Mutating a minibinder against 5-formyltetrahydrofolate cyclo-ligase

The target is 5-formyltetrahydrofolate cyclo-ligase from Bacteroidia.

Target sequence: MKSMAVVEKKRALRKEIAGYKRLMTQEAKHAECMICVKEIEEAEAFLESKIILAYWPLYDEIDLRPLILKWHPEKTFLLPQVAGEKLELRYFKGEDSLVPQGKYGIMEPRTEIFTKYDKVDLVLVPGLAFDHLGYRLGRGAGYYDKLLPKLYKAVKIGVGFRFQMVKEVPVEPHDEVLDIVIVPK

Starting minibinder: MDEPLTKEEIKETLKGFAKEYSDLKETGNATEETIWEWEDKLFVFLDENGVDPHIAFAFMEKQ

The predicted pose of the binder on its target:
């Protein structure tokens, strides 16, 4: 059950984050993405993982493509694909396995579905904001909120730009907590 | 000033984004810079209103 105060706090935080995104230059975005990629690939959780749920970035997300492409020969990457109200997990089989969908060119994996959720070692999670307790503000559809409990053996790492680490994310009772949040220092 | 937009106001704005994109493509003005500017405006709008990009793109595809 959401309270009116939490709903308003989330809306205010979304607006604050949108303001910071507007101020970021492309050069700053690129630099922060490279820092995040380096920090992820040096993390013990990543080094030990074999099956990783990542994401193919949208315009305003940390760009994981350099990480995925570099480590794809040695690790299994999965990408989410929206299927109605849920996310399906599908194999990343190289760039040729992604196809642009629709007028706006959203890249989607055209590969078999992966259903062995208990075998996922690591999930890299995008979001609008994170805090030092590991709470995450999502984009509003609840896709990761529905998925993350099913990945109960995976280490859960939130990935974002520096400004996305905030003092406090407004939370509901029973909100899931990420294990690690990586933003540029 | 900080009043939330209604669902219909959000849809009307997304129709506007879809039209702007189509106009850029149709008129030959879809450059790297103009597409970046369009994306910036769209994603700021989505974040401010708590709209998931995949839902927004699915709606815009139908316009």
């Amino acid at each position: 059950m959401k309270s009116m105060a939490v709903v308003e706090k989330k809306r205010a935080l979304r607006k604050e984050i949108a303001g910071y995104k507007r101020l970021m230059t492309q050069e700053a975005k690129h630099a922060e993405c490279m820092i995040c990629v380096k920090e992820i690939e040096e993390a013990e959780a990543f080094l030990e993982s074999k099956i990783i749920l990542a994401y193919w970035p949208l315009y305003d997300e940390i760009d994981l493509r350099p990480l995925i492409l570099k480590w794809h020969p040695e690790k299994t990457f999965l990408l989410p694909q929206v299927a109605g109200e849920k996310l399906e997990l599908r194999y990343f089989k190289g760039e040729d396995s992604l196809v642009p969908q629709g007028k706006y060119g959203i890249m989607e994996p055209r590969t078999e579905i992966f259903t062995k959720y208990d075998k996922v070692d690591l999930v890299l999670v995008p979001g609008l904001a994170f805090d030092h307790l590991g709470y995450r503000l999502g984009r509003g559809a609840g896709y990761y909120d529905k998925l993350l409990p099913k990945l109960y053996k995976a280490v859960k790492i939130g990935v974002g730009f520096r400004f996305q680490m905030v003092k406090e994310v407004p939370v509901e009772p029973h909100d899931e907590v990420l294990d690690i949040v990586i933003v540029p220092k | 000033m900080d009043e939330p937009l209604t669902k219909e106001e959000i849809k009307e704005t997304l129709k506007g984004f879809a039209k702007e994109y189509s106009d850029l493509k149709e008129t030959g003005n879809a450059t790297e810079e103009t597409i970046w500017e369009w994306e910036d405006k769209l994603f700021v709008f989505l974040d401010e209103n708590g709209v998931d990009p995949h839902i927004a793109f699915a709606f815009m595809e139908k316009q």

All structures and binding outcomes here are computed predictions, not experimental measurements.

Step 1. Pro4Tyr/Val51Asp gives a predicted loss against the starting design, which remains the parent (the best design so far). Both mutations lie in binder loops. Tyrosine rests against target Arg11 as proline did, and aspartate, like valine, only grazes target Arg139, forming no salt bridge. These contacts do not explain the loss.

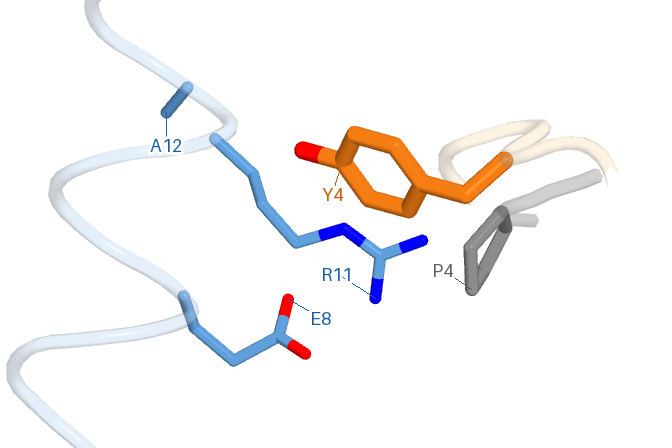
Pro4Tyr with target Glu8, Arg11 and Ala12; in close-ups the old side chain is gray, the new one orange and the target's residues blue. These views use one predicted model apiece and draw its polar contacts as dashes; the text goes by what most predictions agree on, which may be fewer bonds.

Step 2. With Gly50Ala/Ile55Pro, predicted affinity increases, and both mutations are carried forward. Loop residue 50 goes from brushing target Arg14, Arg139 and Gly140 to settling against Arg14. Position 55, in helix 3, stays marginal, near target Tyr143. Binder His54 also picks up target Ile106. The added methyl or a stiffer backbone may help, but the two mutations cannot be separated.

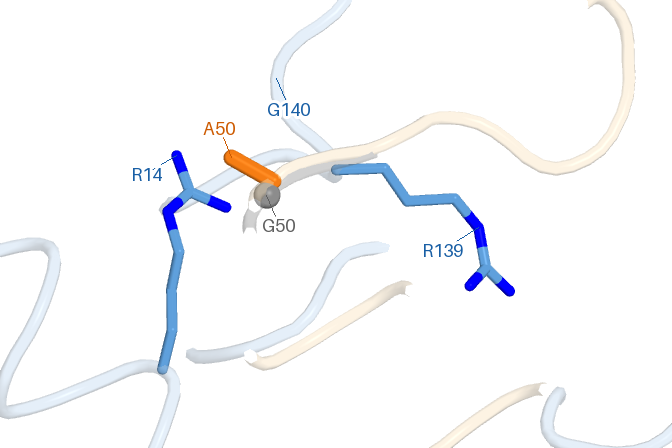
Gly50Ala with target Arg14, Arg139 and Gly140.

Step 3. Glu3Leu/Ala50Gly/Glu61Lys is strongly disfavored by the calculation and is dropped. Loop residue 3 loses its faint contact with target Arg11, and glycine gives up the packing against Arg14. In helix 3, Glu61 lay along target Gly102, Lys103 and Tyr104, hydrogen bonding to the Lys103 backbone; lysine keeps only Gly102. A positive charge near Lys103 may be unwelcome, though any of the mutations could contribute.

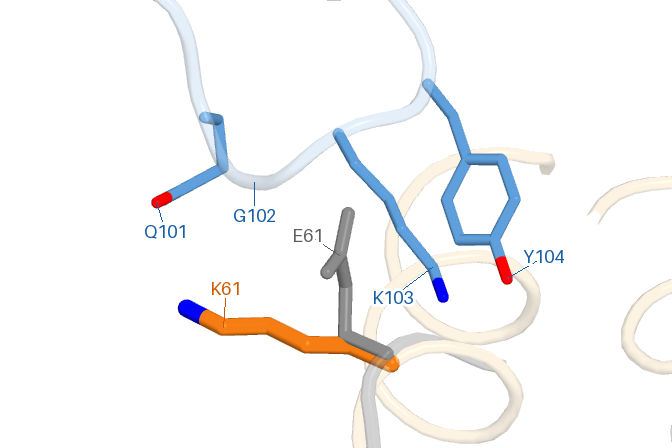
Glu61Lys with target Gln101, Gly102, Lys103 and Tyr104.

Step 4. The modelled interface improves with Asn29Lys/Asp40Lys/Glu61Ala, which becomes the parent. In helix 2, Asp40 hydrogen bonded to target Tyr59. The longer lysine still lies against that ring, but also reaches target Arg22 and hydrogen bonds to the backbone of Arg22 and Met24, whose carbonyls would suit its amino group. Binder Trp36 gains target Met24, Thr25 and Lys29.

The binder's own loop residue 29 stays off the interface, and Ala61 only skims target Tyr104, so the Glu61 contacts appear dispensable here. Lys40 is the likeliest contributor, though it is not tested alone.

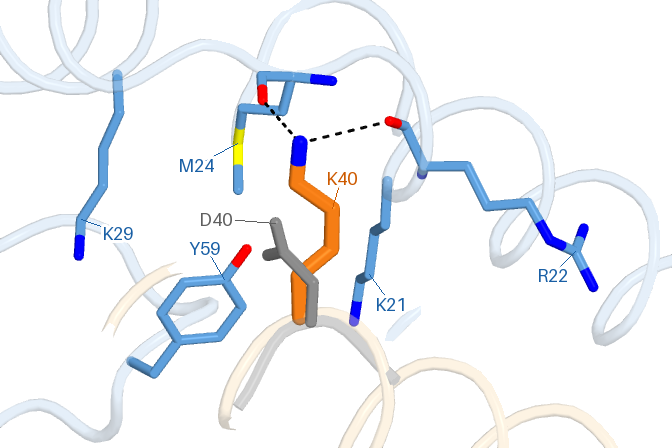
Asp40Lys with target Lys21, Arg22, Met24, Lys29 and Tyr59.

Step 5. Trp36Met/Ala50Tyr/Pro53His brings a large predicted loss. In helix 2, methionine holds target Gln26 and Tyr59 but not Met24, Thr25 or Lys29, which the broad indole covered. His53, in helix 3, keeps target Leu58 and loses Arg139. Tyr50 adds target Leu137, Arg139 and Gly140, yet this extra reach does not rescue the combination, and the parent stays.

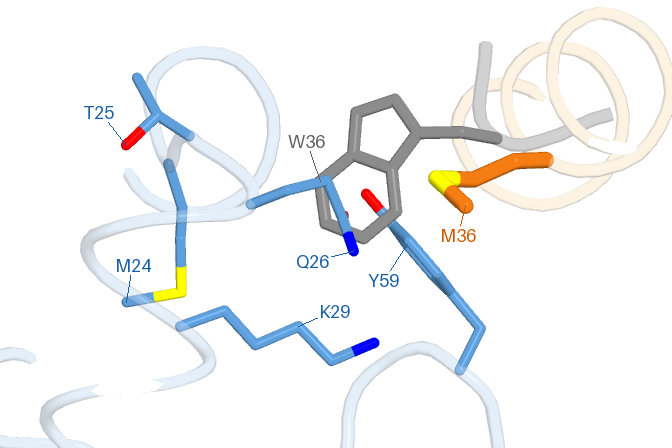
Trp36Met with target Met24, Thr25, Gln26, Lys29 and Tyr59.

Step 6. Glu32Val/Phe43Gly/Met60Arg is far less likely to bind, by the model, and is discarded. The variant cannot be placed reliably, so only the old contacts are informative. Binder Glu32 was at the fringe near target Gln26, Met60 leaned on Tyr104, and Phe43 covered Leu58, Tyr59 and Asp60. Replacing that ring with glycine probably leaves a cavity and loosens helix 2, but the other mutations may share the blame.

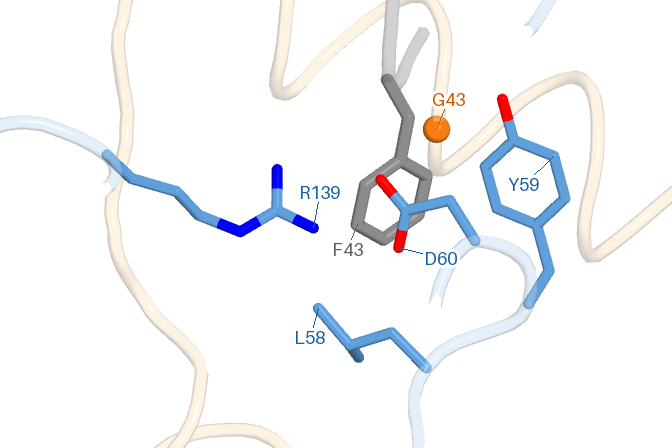
Phe43Gly with target Leu58, Tyr59, Asp60 and Arg139.

Step 7. Predicted affinity decreases with Asp47Glu, so it is not kept. In helix 2, Asp47 touches target Leu128 and forms salt bridges with Lys21 and Arg139, while sitting near the like-charged Asp60. Glutamate adds target Ile17 and Ala18 and keeps the Lys21 bridge, but loses Arg139 without escaping Asp60. A longer charged side chain seems to fit this partly nonpolar site poorly.

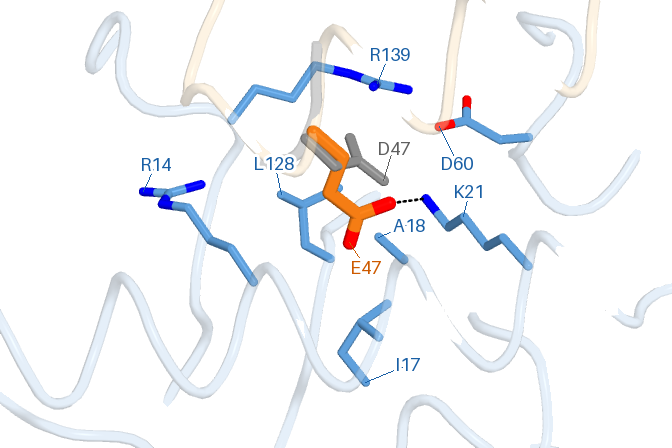
Asp47Glu with target Arg14, Ile17, Ala18, Lys21, Asp60, Leu128 and Arg139.

Step 8. The modelled interface deteriorates sharply with Tyr21Gln/Lys40Tyr, and the parent stands. In helix 1, glutamine still meets target Tyr104 but lacks the tyrosine's hydrogen bond to the Lys103 backbone. Tyr40 lies against target Lys21, Arg22 and Tyr59 without the lysine's backbone hydrogen bonds, and binder Trp36 loses target Met24 and Thr25. Packing alone apparently cannot replace these polar anchors, though their separate worth is unknown.

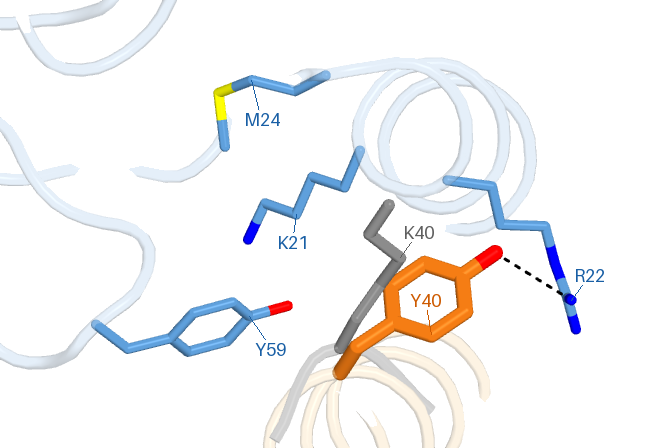
Lys40Tyr with target Lys21, Arg22, Met24 and Tyr59.

Step 9. Phe57Leu leaves predicted affinity essentially unchanged, and the parent keeps phenylalanine. Either side chain in this helix 3 position sits against target Tyr104 and Ile106. Binder Met60 gains a backbone hydrogen bond to Tyr104, while His54 loses Ile106. The patch seems to accept a hydrophobic partner without requiring a ring.

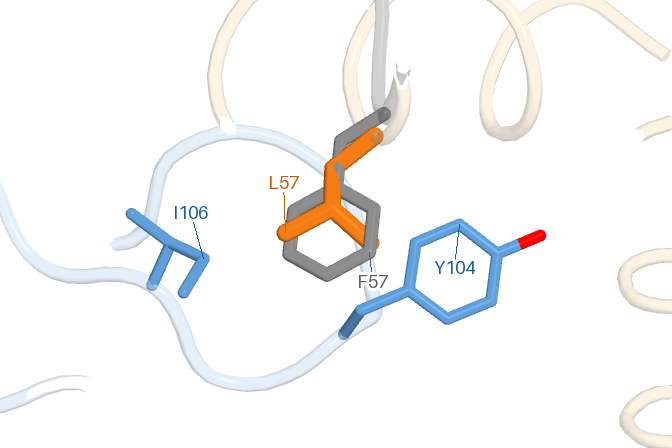
Phe57Leu with target Tyr104 and Ile106.

Step 10. Trp38Met is disfavored by the calculation and is set aside. The helix 2 tryptophan rests on target Tyr104, whereas methionine finds no lasting partner. Binder Tyr21 also loses its hydrogen bond to the target Lys103 backbone. This suggests that the large ring both touches the target loop and helps hold Tyr21 in position.

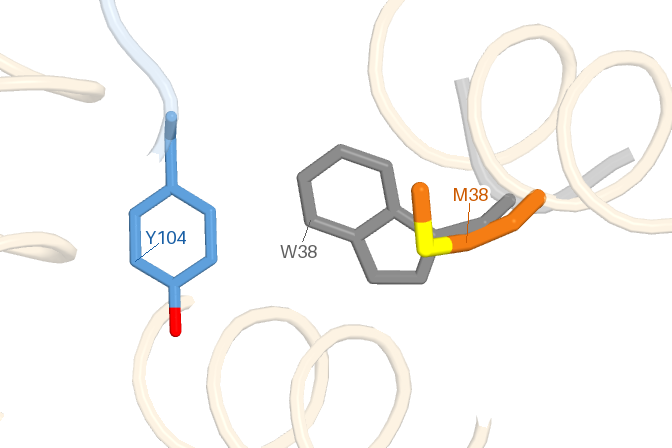
Trp38Met with target Tyr104.

Step 11. Asp47Thr yields a predicted gain and joins the parent. Threonine gives up the salt bridges to target Lys21 and Arg139, but hydrogen bonds to Lys21, contacts Ile17, Ala18 and Leu128, and puts no negative charge beside Asp60. Glutamate reached the same nonpolar residues and also lost Arg139, so the advantage probably comes from being compact and neutral while keeping a polar group.

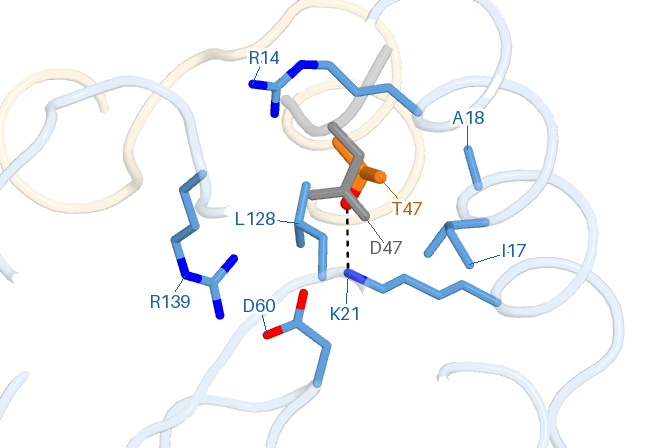
Asp47Thr with target Arg14, Ile17, Ala18, Lys21, Asp60, Leu128 and Arg139.

Step 12. Ala18Glu/His54Lys/Phe57Ile is less likely to bind, by the model, and is not adopted. Binder residue 18, in helix 1, goes from hardly touching target Tyr104 to hydrogen bonding with it and forming a salt bridge with Lys103. Lys54 trades packing against target Val82 and Ile106 for a salt bridge with Glu108, while Ile57 retains Tyr104 and Ile106. Exposed ion pairs compete with water and may not repay the lost packing; the branched isoleucine could also suit helix 3 less well.

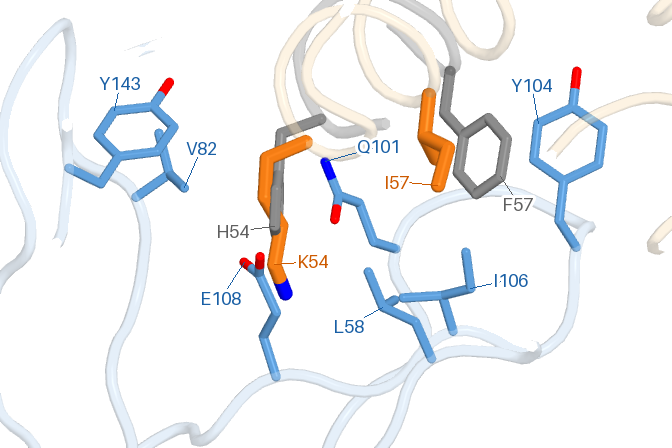
His54Lys and Phe57Ile with target Leu58, Val82, Gln101, Tyr104, Ile106, Glu108 and Tyr143.

Step 13. Predicted affinity decreases steeply with Asp52Thr/Met60Phe, and neither is kept. Loop residue 52 retains target Ala141 but exchanges Tyr143 for Arg139. In helix 3, phenylalanine fails to hold the flexible methionine's contact with target Tyr104. Either lost tyrosine contact could matter, as could aspartate's general ability to cap the start of a helix.

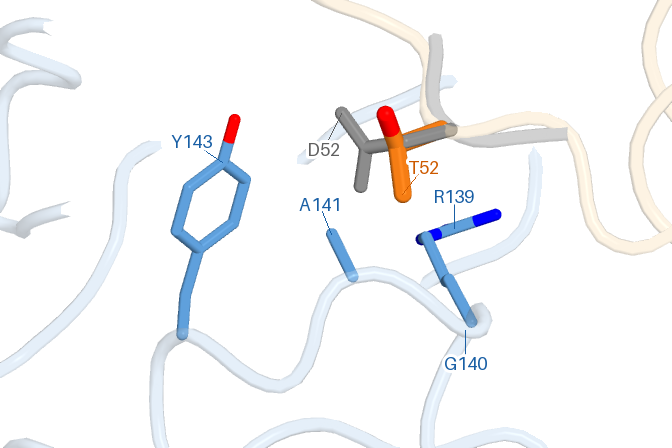
Asp52Thr with target Arg139, Gly140, Ala141 and Tyr143.

Step 14. The calculation is indifferent to Pro4Arg/Glu32Gln, so the parent is unchanged. Arginine preserves the loop's contact with target Arg11 but brings like charges together. In helix 2, Gln32 turns a glancing contact with target Gln26 into a hydrogen bond. The effects may cancel, or both positions may be too peripheral to matter much.

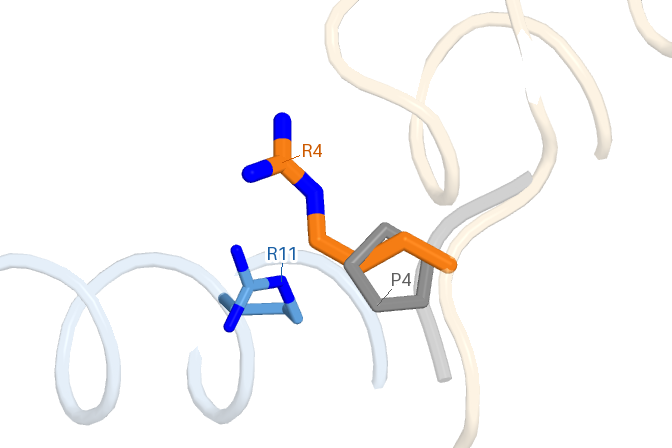
Pro4Arg with target Arg11.

Step 15. With Pro53Met the modelled interface deteriorates, and proline stays. Methionine keeps target Leu58 and gains Ile106 but loses Arg139, as histidine did. A new backbone hydrogen bond between binder Met60 and target Tyr104 does not make up the difference. Proline's compact, rigid ring probably suits both this spot and the beginning of helix 3.

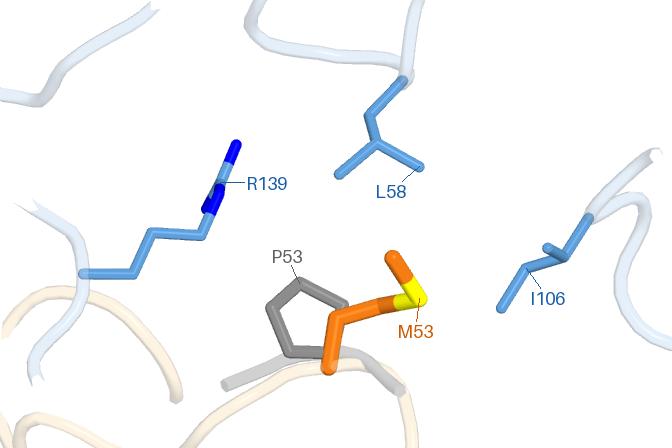
Pro53Met with target Leu58, Ile106 and Arg139.

Step 16. Thr47Leu produces a large predicted loss and is dropped. Leucine keeps target Ile17, Ala18, Lys21 and Leu128 and adds Arg14, but cannot hydrogen bond to Lys21. It may crowd the site and leave that lysine without a polar partner. Both larger residues tried here, glutamate and leucine, fare worse than their parents.

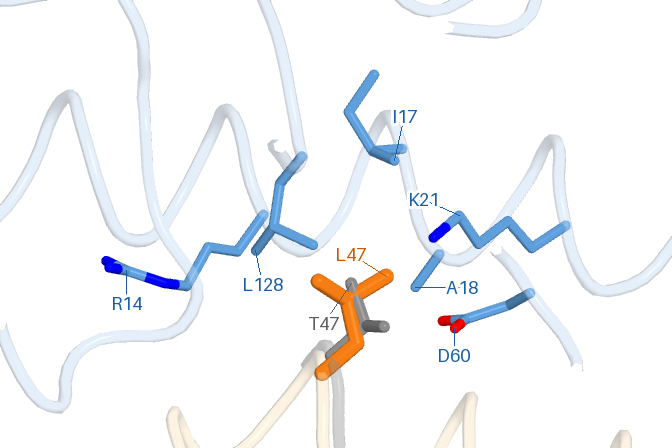
Thr47Leu with target Arg14, Ile17, Ala18, Lys21, Asp60 and Leu128.

Step 17. Glu39Leu/Phe57Glu is heavily disfavored by the calculation and is not carried forward. No dependable binding arrangement emerges, so the new contacts are unknown. In the parent, helix 2 residue Glu39 lies against target Tyr59, and Phe57 against Tyr104 and Ile106. A charge on that hydrophobic patch is a plausible cause, since leucine was tolerated there, but Glu39Leu cannot be excluded.

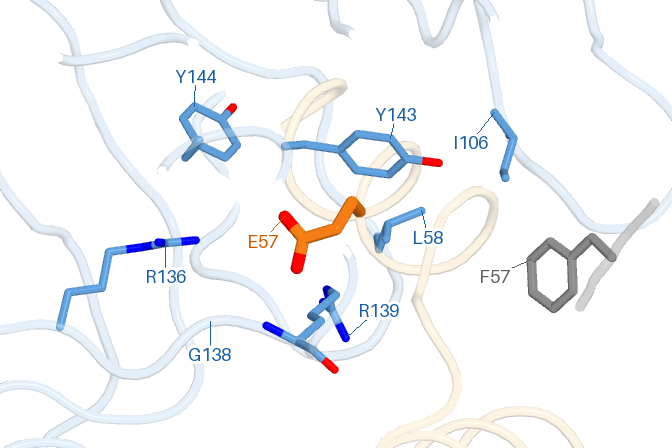
Phe57Glu, with the variant overlaid on the parent's pose, shown with target Leu58, Ile106, Arg136, Gly138, Arg139, Tyr143 and Tyr144.

The best design is the one from step 11, carrying Asn29Lys/Asp40Lys/Asp47Thr/Gly50Ala/Ile55Pro/Glu61Ala. It shows a large predicted gain over the start, with a confidently modelled interface.

Final minibinder: MDEPLTKEEIKETLKGFAKEYSDLKETGKATEETIWEWEKKLFVFLTENAVDPHPAFAFMAKQ

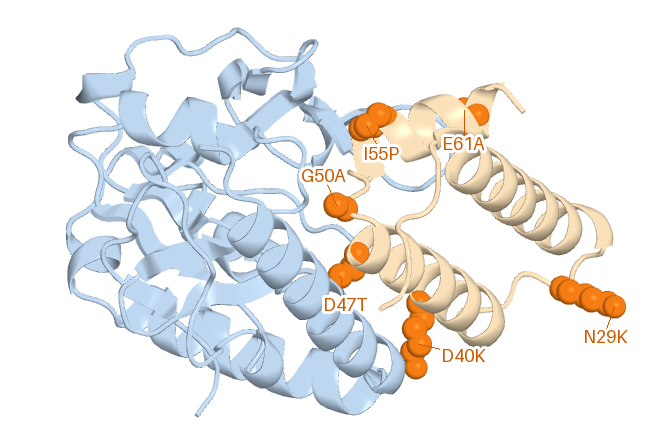
The whole final complex, with the target pale blue, the binder pale orange and the side chains that differ from the start as orange spheres.

For this target, the predictions favor a helix 2 that combines broad rings with well-placed polar groups. Binder Trp36 covers target Met24 to Gln26, Lys29 and Tyr59; Phe43 covers Leu58 to Asp60; and Lys40 reaches the backbone of Arg22 and Met24. Support for these, as for Ala50 against target Arg14 and Asp52 against Tyr143, comes only from combined mutations. The evidence is firmer at binder position 47, where small, neutral threonine, able to hydrogen bond with target Lys21, is preferred.

Around target Tyr104 and Ile106, the predictions favor Trp38 and accept either phenylalanine or leucine at binder position 57, with Tyr21, His54 and Met60 completing the contact. They also favor Pro53 against target Leu58 and Arg139. The changes to avoid, by the model, are a larger side chain at 47, methionine at 38 or 53 and, less certainly, stripping the rings at 36 and 43 or putting a charge at 57. Extra contacts or salt bridges do not by themselves assure a predicted gain.